# A nanobody against 8-oxo-dGTP diphosphatase MutT

The target is 8-oxo-dGTP diphosphatase MutT from Anthocerotibacteraceae: MNLPHKSVVVGLIVRDRKVLIDRRLDQGFLGGMWELPGGKVEPGETPEAAVAREIAEELNIQVAVGELLTVVEHPYPQFTLTLRCYRCDYRAGTPETRASQEIRWVCPKELTDFPFPPATVELFARIGNFLAGLKQSCP

The starting binder is a 116-residue nanobody (VHH): QVQLVESGGGLVRTGGSLRLSCAASGSISGIFLAKWYRQAPGLQREWIATITNNGYTEYASSVEGRFTGSRENEETVYLYLNNLEPEDTAVYYCEVLFFKPSGSYWGQGTQVTVSS

Computed backbone of the complex, before any changes:
């Protein structure tokens, strides 16, 4: 039978060769894991507009939304997911934890140290060349 | 050069068990994520399990409770098939993703045949 389908956008927010990750609230599906900022695309909204809106709502920062880095189709047991990841260049603001319990700016090499949901793990693997191309300034 | 070798398939009676193995070698960063699929004759490939580098596992409802995925080490994942039924007969494939080199890699498949 057909599973419900969800369409989500996330932003790979880049500042000074680091990327921003946030930690989900403890309750709910995949609670307590780390994620990229993002959310569902609203009716009548472009994916680019959705990612900018979600980042502003969740973090109170401004970004320039750039290229689509990858699309991940991931089967979860109870639904299928299309996950679109956009490059987002940091512009302004101090990140706030409006929808998460913690945020961090991390070097791309540190991403494997954090527990991410399977769809996000797949996403990082598919953009590994992009992540390797960021110049590294971390110890 | 990356190589991915699937093994562990075979012929087994209803109710039997098998352990499938998916082993990666070459210039790799270790398995970041593995997925198992199966394809019965005339059917589309079906996702059945996901195993991540941090030990998270997911299963399709058709196999949950009977199949268990595990990560042996950075280069090898297993899929334990228990309480096998004739409808589990299929070619089983692993898809593996590495952080380096980027992208997804597939094995050749291993045949599982469950007889009544």
């Amino acid at each position: 039978m057909n599973l419900p389908h969800k369409s989500v956008v996330v932003g790979l927010i880049v500042r000074d060769r680091k990327v921003l990750i946030d930690r989900r609230l403890d309750q709910g599906f995949l609670g307590g894991m780390w994620e990229l900022p993002g959310g569902k695309v609203e009716p009548g909204e472009t994916p680019e507009a959705a990612v900018a809106r979600e980042i502003a709502e969740e973090l109170n920062i401004q970004v320039a939304v750039g290229e689509l880095l990858t699309v991940v189709e991931h089967p979860y047991p109870q639904f299928t997911l299309t996950l679109r990841c956009y490059r987002c260049d940091y512009r302004a603001g101090t990140p706030e934890t409006r929808a998460s319990q913690e945020i961090r700016w991390v070097c791309p090499k540190e991403l494997t140290d954090f527990p991410f949901p399977p769809a996000t793990v797949e996403l990082f693997a598919r953009i590994g060349n992009f992540l390797a191309g960021l110049k590294q300034s971390c110890p | 050069q990356v190589q991915l070798v699937e093994s562990g398939g075979g012929l087994v009676r209803t109710g039997g068990s098998l352990r499938l193995s998916c082993a990666a070698s070459g210039s790799i960063s270790g398995i970041f994520l593995a997925k198992w699929y199966r394809q019965a004759p005339g059917l589309q490939r079906e996702w059945i399990a996901t195993i991540t580098n941090n030990g998270y596992t997911e299963y399709a409802s058709s196999v949950e409770g009977r199949f268990t995925g595990s990560r042996e080490n950075e280069e090898t994942v297993y899929l334990y098939l228990n309480n096998l039924e004739p409808e589990d007969t299929a070619v089983y494939y692993c898809e593996v993703l590495f952080f380096k080199p980027s992208g997804s890699y597939w094995g050749q498949g291993t045949q599982v045949t469950v007889s009544s």

The site centers on the target's helical stretch from V121 to G128, faced by the binder's CDR1 and CDR3. CDR2 and framework W47 cover a neighboring patch that includes target L30, M33, H74 to P77, P115 and P118. Numbering is sequential along each chain and follows no antibody scheme.

All structures and binding effects are computed, not measured, with a model scoring each interface. Each trial mutates the binder's parent sequence, the best so far, and is compared with it.

## Around the central helix

Trial 1 combines T52V in CDR2 with F98Y and S102N in CDR3. T52 rests on target P118 and V121, and F98 grazes target A125. S102 hydrogen-bonds to the backbone of target A125 and R126 and lies against G128.

The variant underperforms in silico. V52 and Y98 keep the old contacts, but N102 bonds instead to target N129 and the G128 backbone, and binder F32 loses target F124. The shifted hydrogen bonds may be costly, though no mutation is isolated.

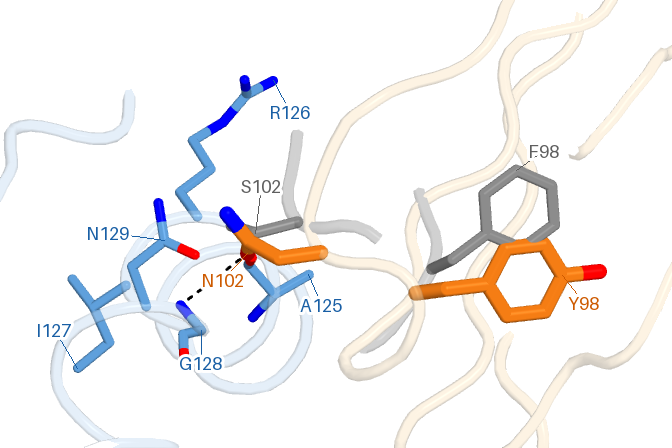
S102N and F98Y near target A125 to N129, with old side chains in gray, new ones in orange and target residues in blue. Throughout, dashed lines are the polar contacts of just the one model drawn; the discussion ignores those that don't recur across predictions.

Trial 2 makes F32Y in CDR1, where the phenylalanine packs against target T112, V121, F124 and A125.

Predicted affinity rises, and Y32 enters the parent sequence. The tyrosine keeps the same partners, while binder F99 gains contact with target T112. No hydrogen bond appears for the hydroxyl, so the benefit may come from subtly better packing.

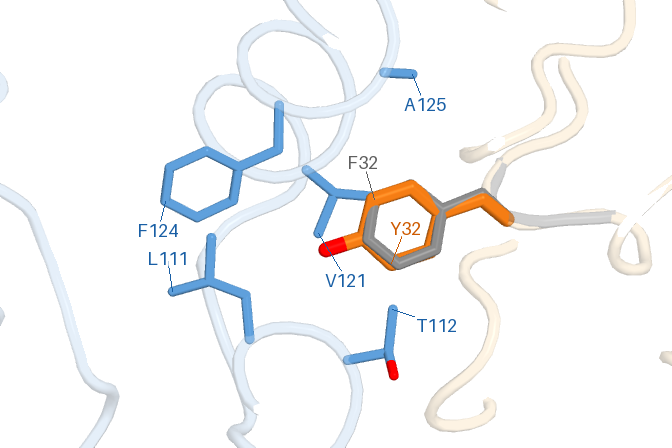
F32Y with target L111, T112, V121, F124 and A125.

## CDR2 and the end of CDR3

Trial 3 introduces T52K and Y56E. T52 sits on target P118, and the Y56 ring lies against target L30, M33 and P118.

The pair is predicted to impair binding severely, and the model finds no reliable binding mode. Two charges probably suit this nonpolar patch poorly, particularly with the ring gone, but their effects cannot be separated.

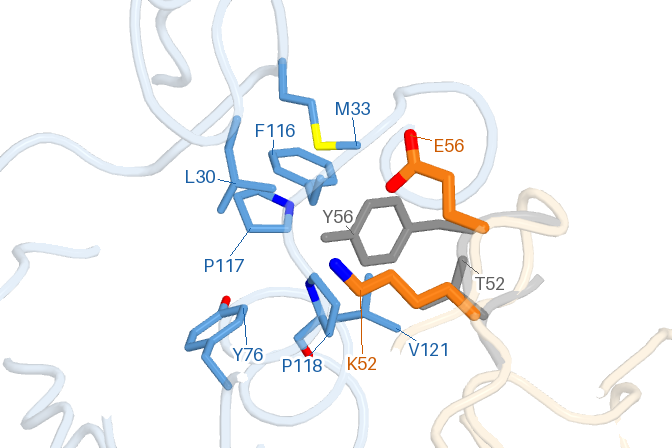
Y56E and T52K, laid onto the earlier design's pose, near target L30, M33, Y76, P118 and V121.

Trial 4 tests S104A, at a CDR3 serine that only brushes target R126.

The mutation is predicted to be neutral, and the parent sequence keeps serine. Alanine makes the same glancing contact, suggesting that the hydroxyl contributes little.

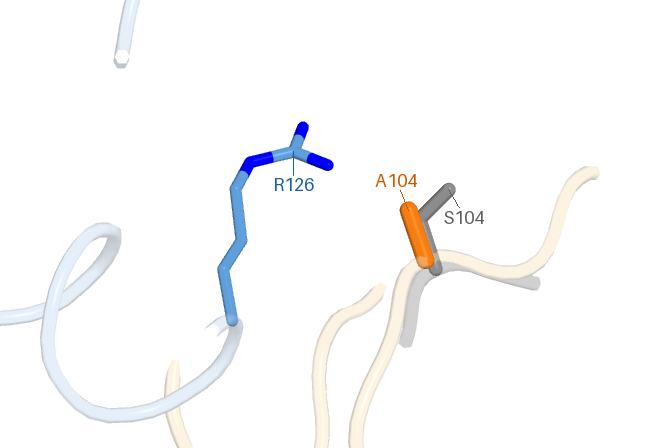
S104A beside target R126.

## Position 33 and CDR3

Trial 5 makes L33F. This CDR1 leucine nestles against target P118, V121 and E122.

Predicted affinity falls sharply, and the variant cannot be placed on the target with confidence. Phenylalanine is also hydrophobic, so shape is the likely problem: a larger, rigid ring may not fit the space that leucine fills.

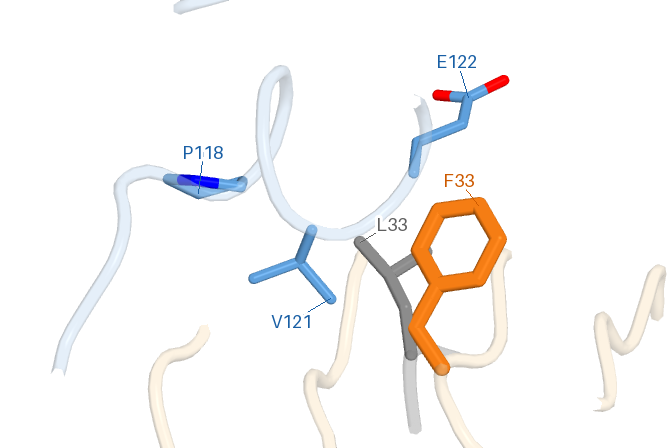
L33F with target P118, V121 and E122.

Trial 6 combines L33V, S102M and S104T. L33 contacts target P118, V121 and E122, and S104 skims target R126. In the current parent sequence, S102 bonds to the backbone of target A125, R126 and G128.

This variant is far inferior by the score, with no dependable model of the complex. Valine has less reach than leucine, and methionine cannot replace the serine's hydrogen bonds. Either could matter, and a contribution from T104 is not excluded.

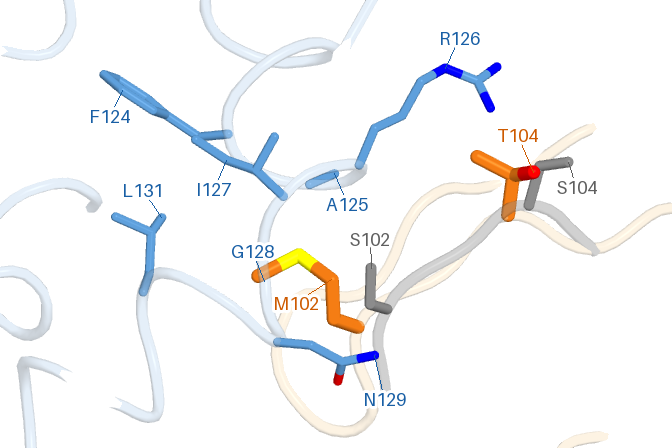
S102M and S104T, laid onto the earlier design's pose, near target F124 to N129 and L131.

Trial 7 pairs L33P with S102G, again changing the leucine on target V121 and E122 and the serine bonded to the helix backbone.

The combination is predicted to be strongly deleterious, and its placement is uncertain. Proline restricts the binder's backbone, while glycine removes the hydroxyl and adds flexibility. One or both may disturb the loops facing the helix.

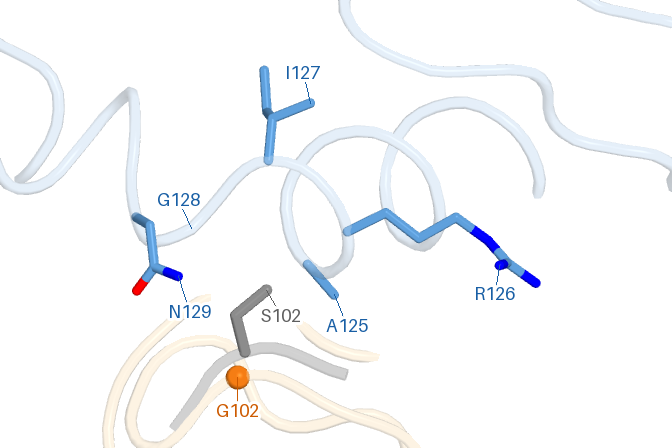
S102G beside target A125 to N129.

Trial 8 makes F98L and S104V in CDR3. Both original residues are marginal to the interface, F98 near target A125 and S104 near target R126.

The variant underperforms badly in silico and yields no trustworthy complex. Such faint contacts do not explain the loss. The F98 ring may support the loop's shape, or branched valine may fit poorly at 104.

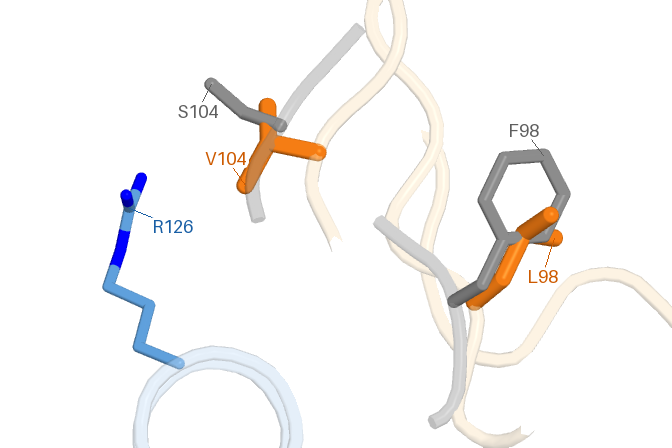
S104V and F98L with target R126.

## CDR2 and the tip of CDR3

Trial 9 introduces N54R and S104G. N54, in CDR2, lies against target P115, and S104 makes its light contact with target R126.

The pair is predicted to improve binding, and both mutations join the parent sequence. R54 keeps P115, packs against target D113 and hydrogen-bonds to its backbone. G104 still skims R126, and binder G103 gains a backbone-to-backbone bond with target A125, although L33 loses target P118. Arginine's reach and glycine's flexibility could each help.

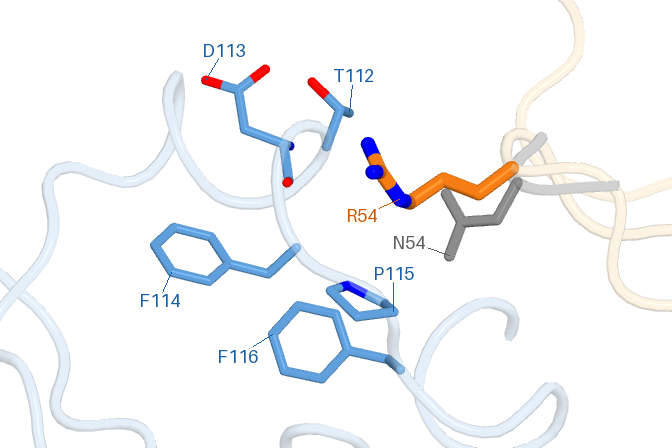
N54R with target T112 to F116.

Trial 10 makes T52I, at the CDR2 threonine resting on target P118.

By the score, the variant is much inferior. I52 touches both P118 and V121 of the target, but binder N53 and R54 lose their hydrogen bonds to the backbone of target T112 and D113. Threonine's small size and hydroxyl may together hold CDR2 in position. That would also fit the valine and lysine variants, although those carry other mutations.

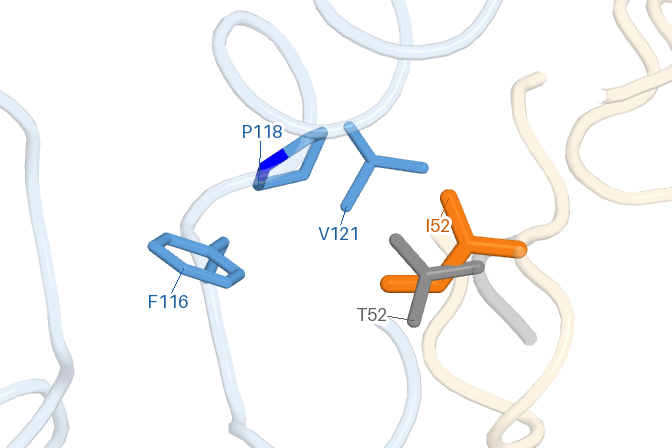
T52I with target F116, P118 and V121.

Trial 11 combines K100G, P101D and G103N in CDR3. K100 and P101 have no persistent target contact, while G103 makes the backbone bond to target A125.

Predicted affinity is essentially unchanged, and the parent sequence stands. G100 and D101 graze target G128 and A125, respectively, and N103 loses the backbone bond. Binder E58 gains a hydrogen bond to target H74 and contact with P118, while W47 loses target Y76 and P77 and R54 loses its bond to target D113. These gains and losses may offset each other.

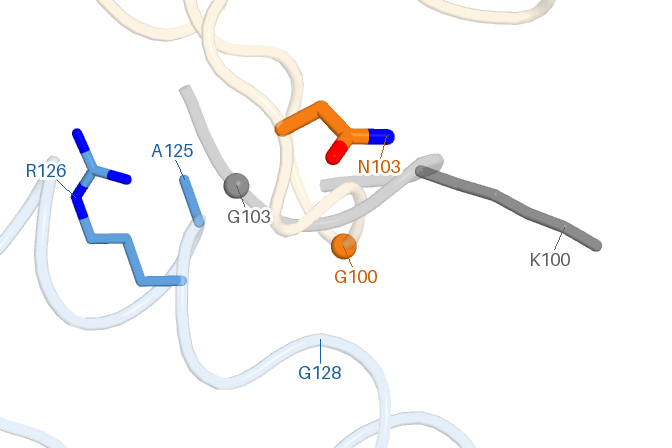
G103N and K100G near target A125, R126 and G128.

Trial 12 pairs R54A with F98G. R54 bonds to the target D113 backbone and packs against D113 and P115, whereas F98 only grazes target A125.

The variant is predicted to impair binding greatly. A54 retains only P115, and G98 remains marginal. Binder W47 loses target Y76, L97 loses target R126 and S102 loses its bond to target A125. In return, L33 regains target P118 and E58 bonds to target H74. The shortened side chain at 54 and a looser CDR3 are both plausible causes.

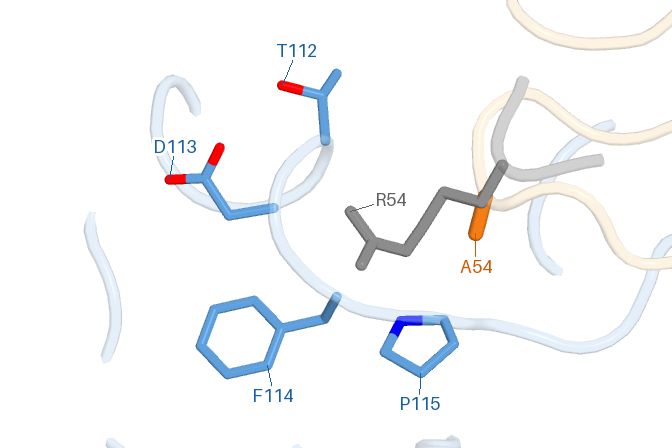
R54A with target T112 to P115.

## CDR3 and the far end of CDR2

Trial 13 tests S102Y alone, replacing the serine that bonds to the backbone of target A125, R126 and G128.

The mutation is predicted to be deleterious. Y102 spreads over target G128, N129 and A132 but keeps only the G128 hydrogen bond. Binder G103 also loses its bond to target A125, while E58 gains target P118. Extra packing apparently cannot replace a small hydroxyl close to the helix backbone, consistent with the other variants at 102.

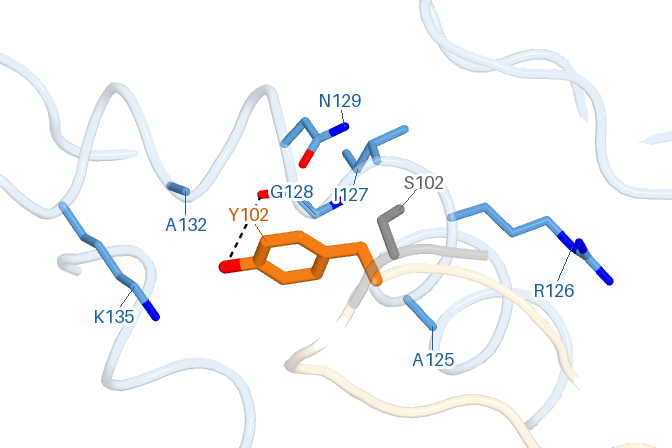
S102Y with target A125 to N129, A132 and K135.

Trial 14 combines E58T, L97Y and G104S, which restores the starting serine. E58, in CDR2, lies against target Y76 and P77. In CDR3, L97 packs against target A125 and R126, and G104 skims R126.

The variant outperforms the parent sequence in silico and replaces it. Y97 hydrogen-bonds to target E122 and R126 while packing against E122 and A125. T58 keeps only target Y76, S104 has no lasting contact, and binder E95 loses its salt bridge to target R126. A ring bearing a hydroxyl plausibly suits this partly charged helix face, but Y97 is not tested alone.

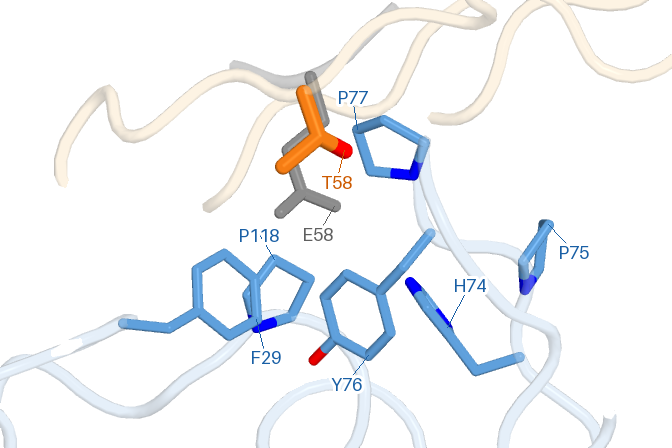
E58T with target F29, H74 to P77 and P118.

Trial 15 makes F99Q, at a CDR3 ring that packs against target L111, T112 and L131.

Predicted affinity falls steeply, and F99 stays. Q99 merely brushes target T112 and K135. Binder W47 loses target Y76 and P77, and Y97 loses its bond to target E122, although K35 packs more against E122. A polar amide is probably a poor substitute for a ring on this leucine-lined patch.

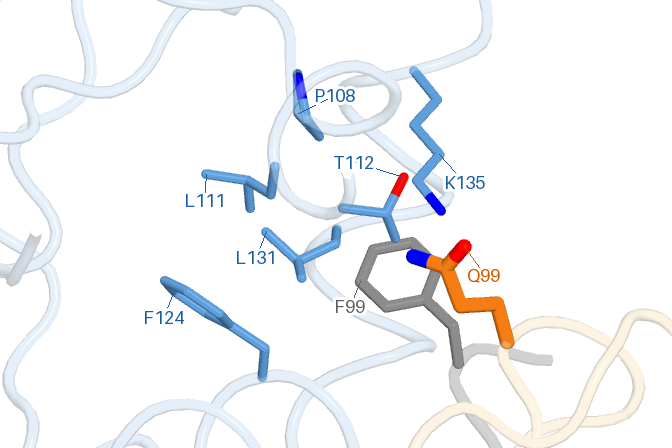
F99Q with target P108, L111, T112, F124, L131 and K135.

## The interface as a whole

The best design comes from trial 14 and differs from the start by F32Y, N54R, E58T and L97Y. It is far superior to the start by the score, and its interface is modelled with confidence.

Its sequence is: QVQLVESGGGLVRTGGSLRLSCAASGSISGIYLAKWYRQAPGLQREWIATITNRGYTTYASSVEGRFTGSRENEETVYLYLNNLEPEDTAVYYCEVYFFKPSGSYWGQGTQVTVSS

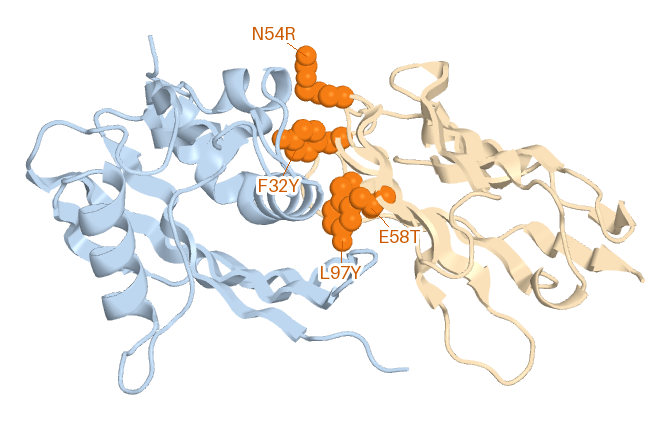
The final complex, with the target in pale blue, the binder in pale orange and side chains that differ from the start as orange spheres.

The predictions favor aromatic rings on the target's nonpolar patches: binder Y32 on target T112, V121, F124 and A125, and F99 on target L111, T112 and L131. Binder Y56 covers target L30, M33 and P118, and W47 covers target P75 to P77. Leucine is favored at binder position 33, against target V121 and E122, and threonine at 52, against target P118 and V121.

Around this core, the predictions favor well-placed polar groups. Binder S102 bonds to the backbone of target A125 and R126, and N53 and R54 to that of target T112 and D113. Binder K35 forms a salt bridge with target E122, and Y97 bonds to target E122 and R126. Support for R54, T58 and Y97 comes only from combined mutations.

The computed outcomes argue against bulkier residues at binder positions 33, 52 and 102, and against a polar amide at 99. Less directly, they disfavor charges at 52 and 56 and replacement of F98. Binder positions 100, 101 and 103 appear more tolerant, as does 104 when it stays small. Added packing is not favored when it costs hydrogen bonds to the target's backbone.